Side-chain replacements in a nanobody against gamma-glutamylcyclotransferase

The target was gamma-glutamylcyclotransferase from Acidisoma: MLIFLYGSLRDPVLLGQIAGDPRLGRSLRPARLSGYARVHIGGWSARYASVVRQPGSLVEGFVARLTAPAKPRLIAYEGSSYEMHRVRALIDGQHRMVGIWMARAVTRRVWSDPTDLKRIRMERSSTRHA

The starting nanobody, numbered sequentially rather than by an antibody scheme, was: EVQLVESGGGLVQPGGSLRLSCAASGFTFSNYLMSWVRQAPGKGLEWVATIYLSSSIKDYVDSVKGRFTISRDNAKKSLYLQMNSLRAEDTAVYYCAKHPLGQHPPRIDYRGQGTLVTVSS

Backbone model:
């Protein structure tokens, strides 16, 4: 299964360490996710990325093939704060279905009602408050 | 013991530039994500930028994109913040910050004492 990485695991060194396989980090390929925007949630001391549906926006990231040995390690790293979704990503000029981890605090409300974003304590990277 | 020592702050006019440095010791610097956070007078802490292990992967708060550049030199165990086109709202104490290994979300576990940047006419 291909997975789309847009947060910390898009770093090839970190991905290799977490997965227990440096070759996984070296196998990253550039990819794009159209119709989404990257957001940051949490405060100054703990920042985690997610994506929200936003027509006209685009997230640049990477894809990797999720191997059977790496899968339980990556699931443990993402933890209960994230859940897996399926999306279409653009890879080498072709759309492919890929897995993506999205933060639960954002996805459960955003997919049904865009105004619910304001009800989640989500800090956008452009906000100036603590 | 983890130690992070910031330097390079000062008084600068709007539109000016400063380069902040952070000397790190007491841990294997190249294995850890590093960040800059800042605190404006009378305000809470604000995340500014993060640099990842590969040194080419970086994230910025939107208000500094295109103006600030985070970088690291793993051989010198140093973190940097190049700040261009400074604005009054950039006035703050800037802290060098370390993240723990293998934690998600990656939280900050240590920061230094900070260096003051004042942007004023």
């Amino acid at each position: 299964m291909l997975i789309f990485l847009y947060g910390s695991l898009r770093d090839p060194v970190l991905l290799g360490q977490i997965a227990g396989d440096p070759r996984l980090g070296r196998s990253l390929r550039p990819a794009r996710l159209s119709g989404y925007a990257r957001v940051h949630i949490g405060g100054w001391s703990a920042r985690y990325a997610s994506v929200v549906r936003q027509p006209g926006s685009l997230v640049e990231g990477f894809v990797a093939r999720l191997t059977a040995p790496a899968k339980p390690r990556l699931i443990a790293y993402e933890g209960s704060s994230y859940e897996m979704h399926r999306v279409r990503a653009l890879i080498d000029g072709q759309h492919r279905m890929v897995g993506i981890w999205m933060a639960r605090a954002v996805t459960r409300r955003v997919w049904s009602d865009p105004t619910d974003l304001k009800r989640i304590r989500m800090e956008r990277s452009s906000t100036r408050h603590a | 013991e983890v130690q992070l020592v910031e330097s390079g702050g000062g008084l600068v006019q709007p539109g000016g530039s400063l380069r902040l440095s952070c000397a790190a010791s007491g841990f294997t610097f190249s294995n850890y994500l590093m960040s800059w956070v800042r605190q404006a007078p009378g305000k809470g802490l604000e995340w500014v930028a993060t640099i990842y292990l590969s040194s080419s992967i970086k994230d910025y708060v939107d208000s500094v994109k295109g103006r600030f550049t985070i970088s690291r030199d793993n051989a010198k165990k140093s973190l940097y913040l190049q700040m261009n086109s400074l604005r009054a709202e950039d006035t703050a104490v800037y802290y060098c910050a370390k993240h723990p290994l293998g934690q998600h979300p990656p939280r900050i576990d240590y920061r230094g004492q900070g260096t003051l940047v004042t942007v004023s006419s």

All structures and outcomes described here were predicted by computation, and none was measured experimentally.

Round 1 combined L53F in the binder's CDR2 with H104L in CDR3, and scored far below the starting design. Binder L53 had rested against target V13 and L14, and binder H104 against target Y77 and Y82. The variant could not be placed reliably, so neither replacement could be singled out. The starting design remained the incumbent.

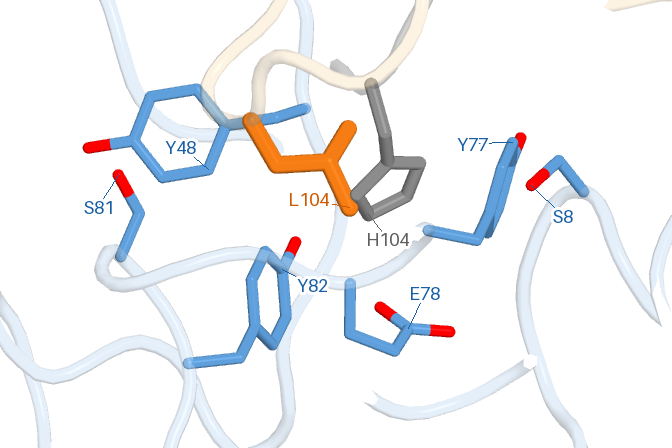
H104L near target Y48, Y77 and Y82, with the old side chain gray, the new one orange and target residues blue. Only one of the repeated predictions is pictured each time, with dashes for its possible hydrogen bonds; some don't hold up in repeat predictions, and the text doesn't count them.

Round 2 tried S54L, H104Y and I108L, which were predicted to destabilize the complex greatly. Lacking a hydroxyl, binder L54 lost the side-chain hydrogen bond to target D11, though the backbone bond survived. In a shifted pose, binder Y104 lay against target Y48, Y77 and S81, while binder L108 kept the isoleucine's contacts. The missing bond was one plausible cost.

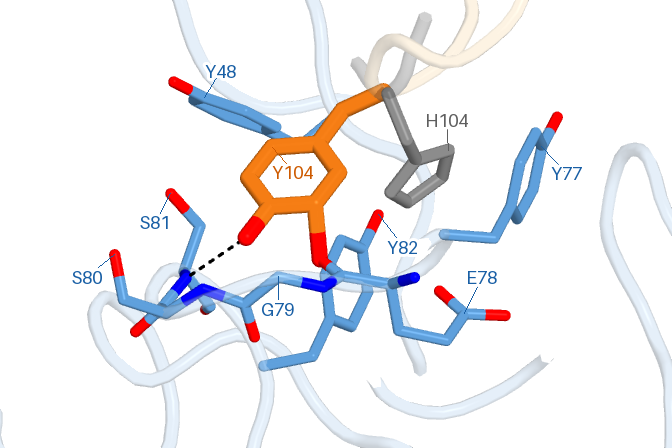
H104Y with target Y48, Y77, S81 and Y82.

Round 3 made Y52W and I57L in CDR2, and the variant was predicted to bind more weakly than the incumbent. Both positions kept their packing, and the tryptophan added a hydrogen bond to target S8. However, binder D59 lost its salt bridge to target R10, which may have outweighed that gain.

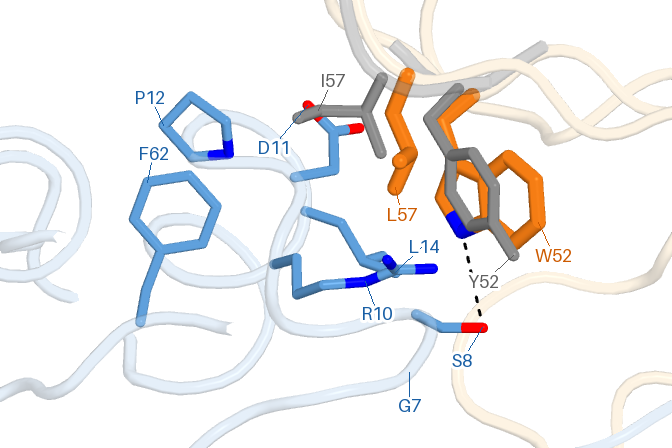
Y52W and I57L beside target S8, R10 and D11.

Round 4 paired I57T with P106T and scored above the incumbent. Binder T57 still packed against target R10 and D11, but could also hydrogen-bond to D11, since threonine combines a branched shape with a hydroxyl. In CDR3, T106 settled against target Y48, where the proline had only grazed the surface. The pose shifted, bringing the backbone of binder K58 into a hydrogen bond with target R10 and binder L33 onto target L14, at the expense of some CDR3 contacts. Either replacement could have helped, and both were carried forward.

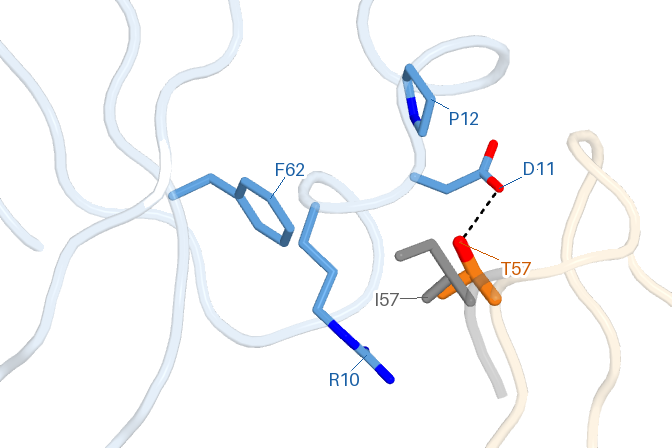
I57T with target R10, D11 and P12.

Round 5 tested L53I alone, which was predicted to destabilize the complex. Isoleucine touched target V13 and L14 just as leucine had, so the contacts did not explain the result. The pose moved, perhaps because branching nearer the backbone fitted this hydrophobic patch less comfortably.

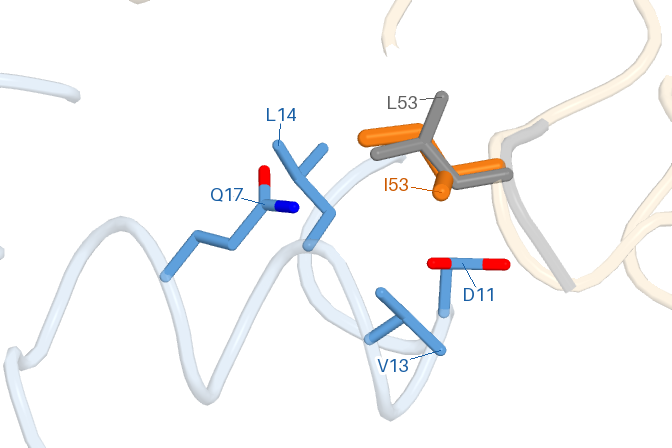
L53I near target V13 and L14, with the old binder overlaid on the new pose.

Round 6 introduced Y52V and L53F, and the design scored far below the incumbent. Binder Y52 had lain against target S8 and D11, beside the patch covered by binder L53. No dependable pose emerged, as in the earlier round containing L53F. That cast suspicion on phenylalanine, although it was never tested alone.

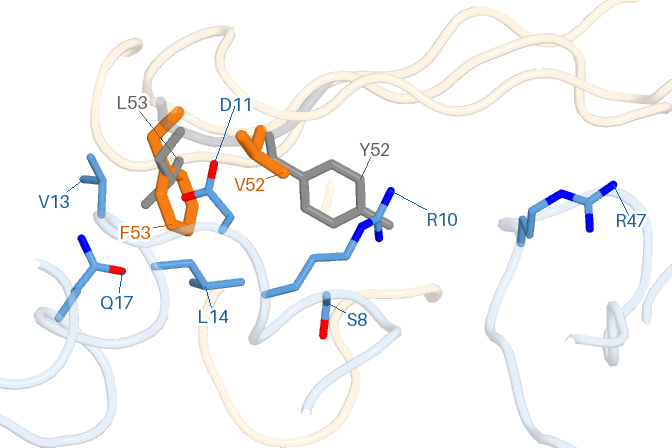
Y52V and L53F near target S8, D11, V13 and L14, with the variant overlaid on the earlier pose.

Round 7 altered CDR3 with H99Y, T106M and R107S, and the variant was predicted to bind much more weakly. Binder Y99 reached target R47, whereas the histidine had lacked a steady partner. But binder M106 gave up target Y48, and both it and S107 merely brushed target R121. Binder L33 also left target L14 as the pose changed. The new contact apparently could not repay these losses.

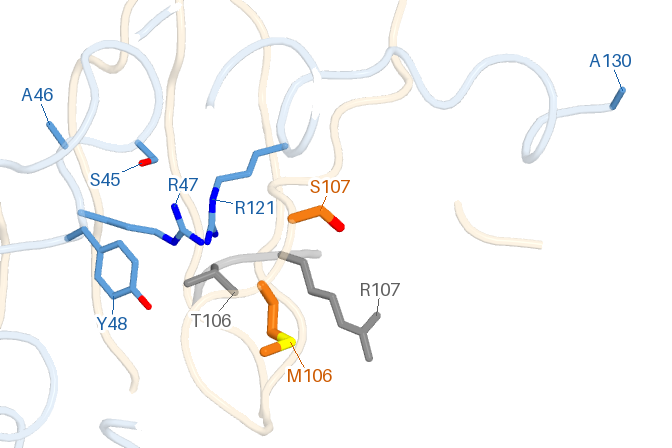
T106M and R107S with target A46, R47, Y48 and R121.

Round 8 brought N31D and L33I in CDR1 together with Q103T in CDR3, a combination predicted to stabilize the complex. Binder position 33 stayed against target L14, while positions 31 and 103 still only skimmed target Q17 and Y77, respectively. The pose shifted, and binder framework residue W47 lost contact with target W44. These contacts offered no clear reason for the gain. All three replacements entered the incumbent.

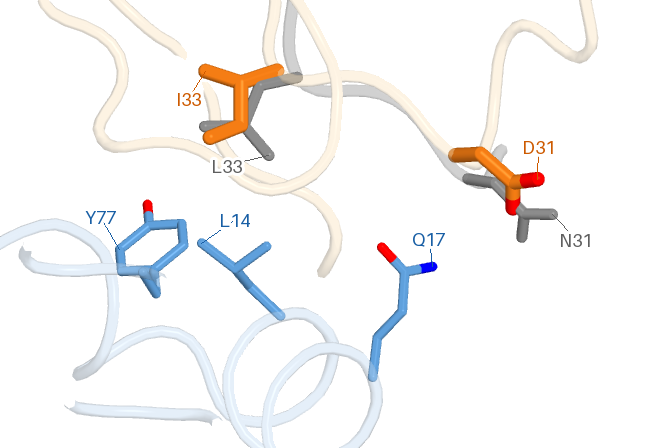
L33I and N31D with target L14, Q17 and Y77.

Round 9 made the single replacement S54D and scored far below the incumbent. The binder's serine had hydrogen-bonded to target D11 through its side chain. Aspartate kept the backbone bond but put a negative charge next to that carboxylate. Trading a hydrogen bond for repulsion was the likely cause.

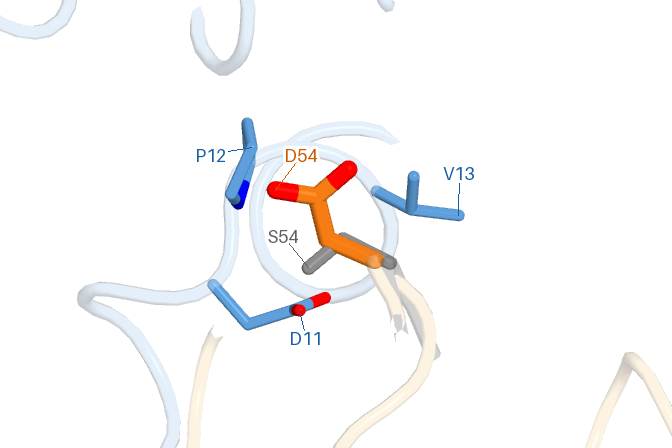
S54D beside target D11, P12 and V13.

Round 10 tried Y52H and Y110F, which were predicted to destabilize the complex severely. Binder Y52 had packed against target S8 and D11, whereas binder Y110 had hardly reached target S126. Shrinking the more engaged ring seemed the likelier problem, but the variant gave no trustworthy pose to check this against.

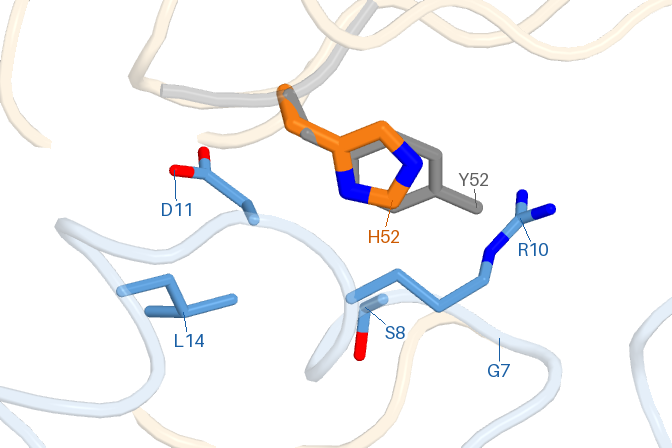
Y52H among target S8, R10, D11 and L14.

Round 11 tested H104P alone, and the design was predicted to bind more tightly. Binder H104 had contacted target Y48, Y77 and Y82, with a backbone hydrogen bond to Y77. Proline instead sat against target Y77 and E78. In the adjusted pose, binder T103 gained a backbone hydrogen bond to target Y77, and binder T106 gained packing and a backbone-to-backbone bond with target R47. Proline restricts the backbone, so it may have favored a loop shape that served its neighbors. H104P joined the incumbent.

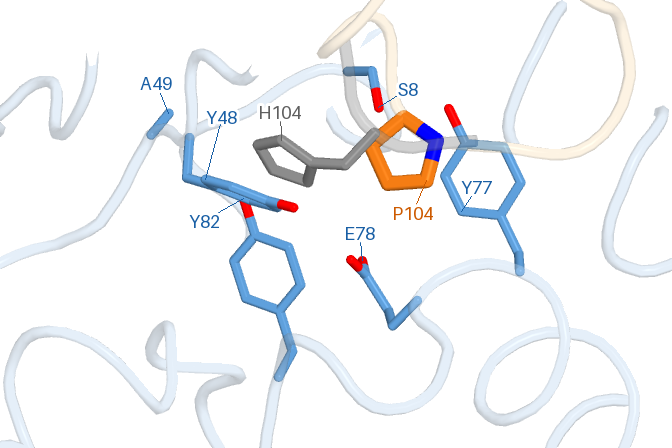
H104P with target Y48, Y77, E78 and Y82.

Round 12 combined L53Y with T106I and scored far below the incumbent. Binder Y53 stayed on target V13 and L14 and added a backbone hydrogen bond to target D11. Binder I106, however, lost the threonine's backbone bond to target R47 and drew away from both R47 and Y48. Loosening CDR3 may have been costly, though the bulkier residue at 53 could also have contributed.

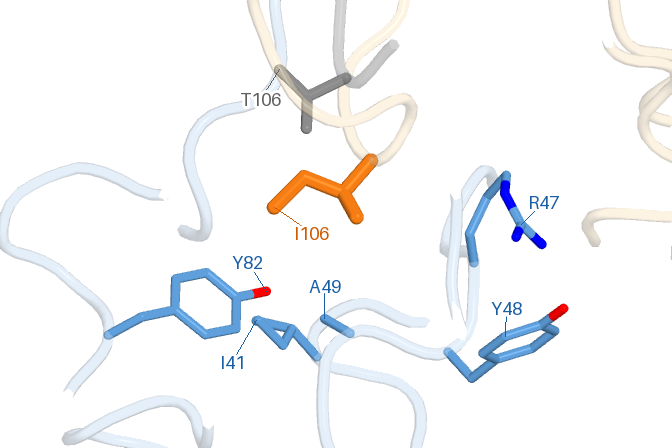
T106I near target R47, Y48 and Y82.

Round 13 introduced P105Q, and the variant was predicted to bind more weakly. The proline had touched target S8; glutamine lay against target Y48 instead, and binder T106 lost its packing on target R47 and Y48. Despite new contacts at binder positions 104 and 108, the more flexible residue seemed to disturb a useful loop arrangement.

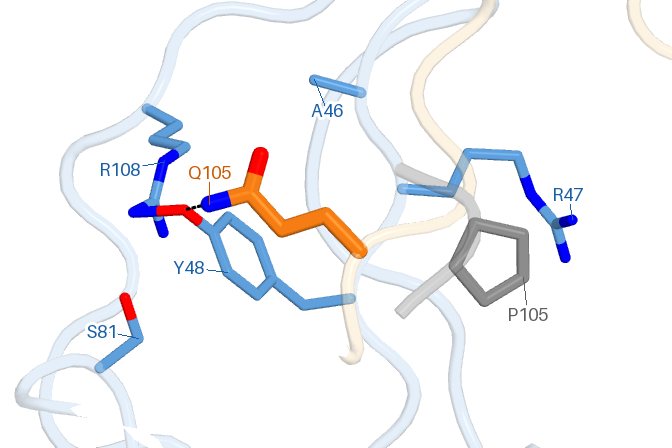
P105Q near target R47 and Y48, with the old binder overlaid on the new pose.

Round 14 made S54K, D59L and I108T, together predicted to destabilize the complex greatly. They removed the hydroxyl that bonded to target D11, the carboxylate that bridged target R10 and R38, and some of the hydrophobic surface facing target W44. Any of these could have mattered, and the variant had no reliable pose.

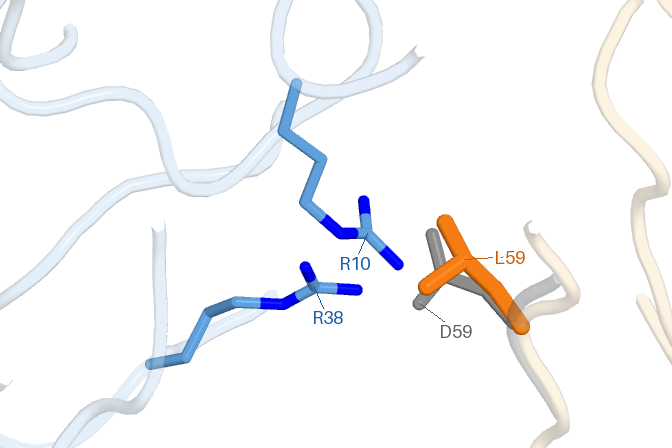
D59L with target R10 and R38, with the variant overlaid on the earlier pose.

Round 15 paired H99V with I108L and scored far below the incumbent. Binder V99 gained contact with target R47, and binder L108 touched target S45 as well as W44. Yet the pose shifted, binder T103 lost its bond to target Y77, and binder P104 left target Y77 and E78. As in round 7, new packing at position 99 came alongside losses further along CDR3.

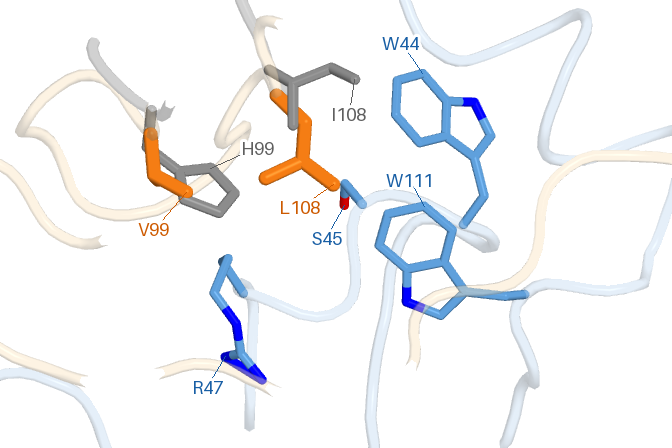
I108L and H99V near target W44, S45 and R47, with the old binder overlaid on the new pose.

The best design was the incumbent from round 11, carrying N31D, L33I, I57T, Q103T, H104P and P106T. It scored far above the start, with a confidently predicted interface.

Its sequence was: EVQLVESGGGLVQPGGSLRLSCAASGFTFSDYIMSWVRQAPGKGLEWVATIYLSSSTKDYVDSVKGRFTISRDNAKKSLYLQMNSLRAEDTAVYYCAKHPLGTPPTRIDYRGQGTLVTVSS

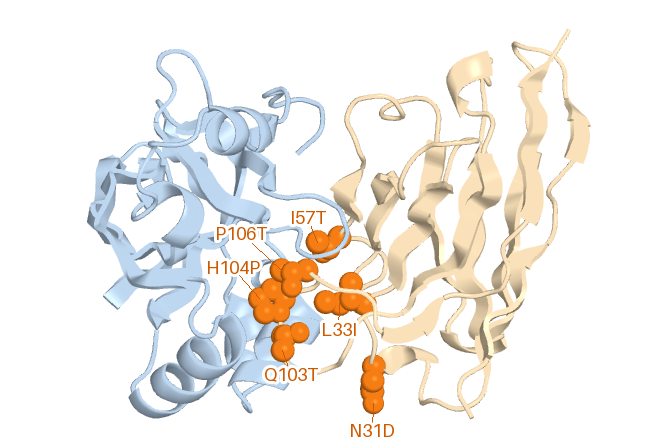
The whole final complex, with the target pale blue, the binder pale orange and side chains that differ from the start as orange spheres.

The predictions favored a CDR2 matched to the target's charged surface: small hydroxyl-bearing residues at binder 54 and 57 for target D11, and an acid at binder 59 for target R10 and R38. Beside these, they favored keeping binder Y52 against target S8 and D11, and binder L53 against target V13 and L14. In CDR3, the preferred T103, P104, P105 and T106 supplied packing and backbone hydrogen bonds, chiefly around target Y77, R47 and Y48. Hydrophobic binder I108 and framework V37 and L45 covered target W44.

The clearest things to avoid, each tested alone, were a negative charge at binder 54, isoleucine at 53 and glutamine at 105. Aromatic residues at 53, larger hydrophobic residues at 106, and replacements at 52, 99 or 108 were disfavored too, but were seen only in combinations. Overall, the predictions favored added contacts when the existing network around target R10, D11, Y48 and Y77 was preserved.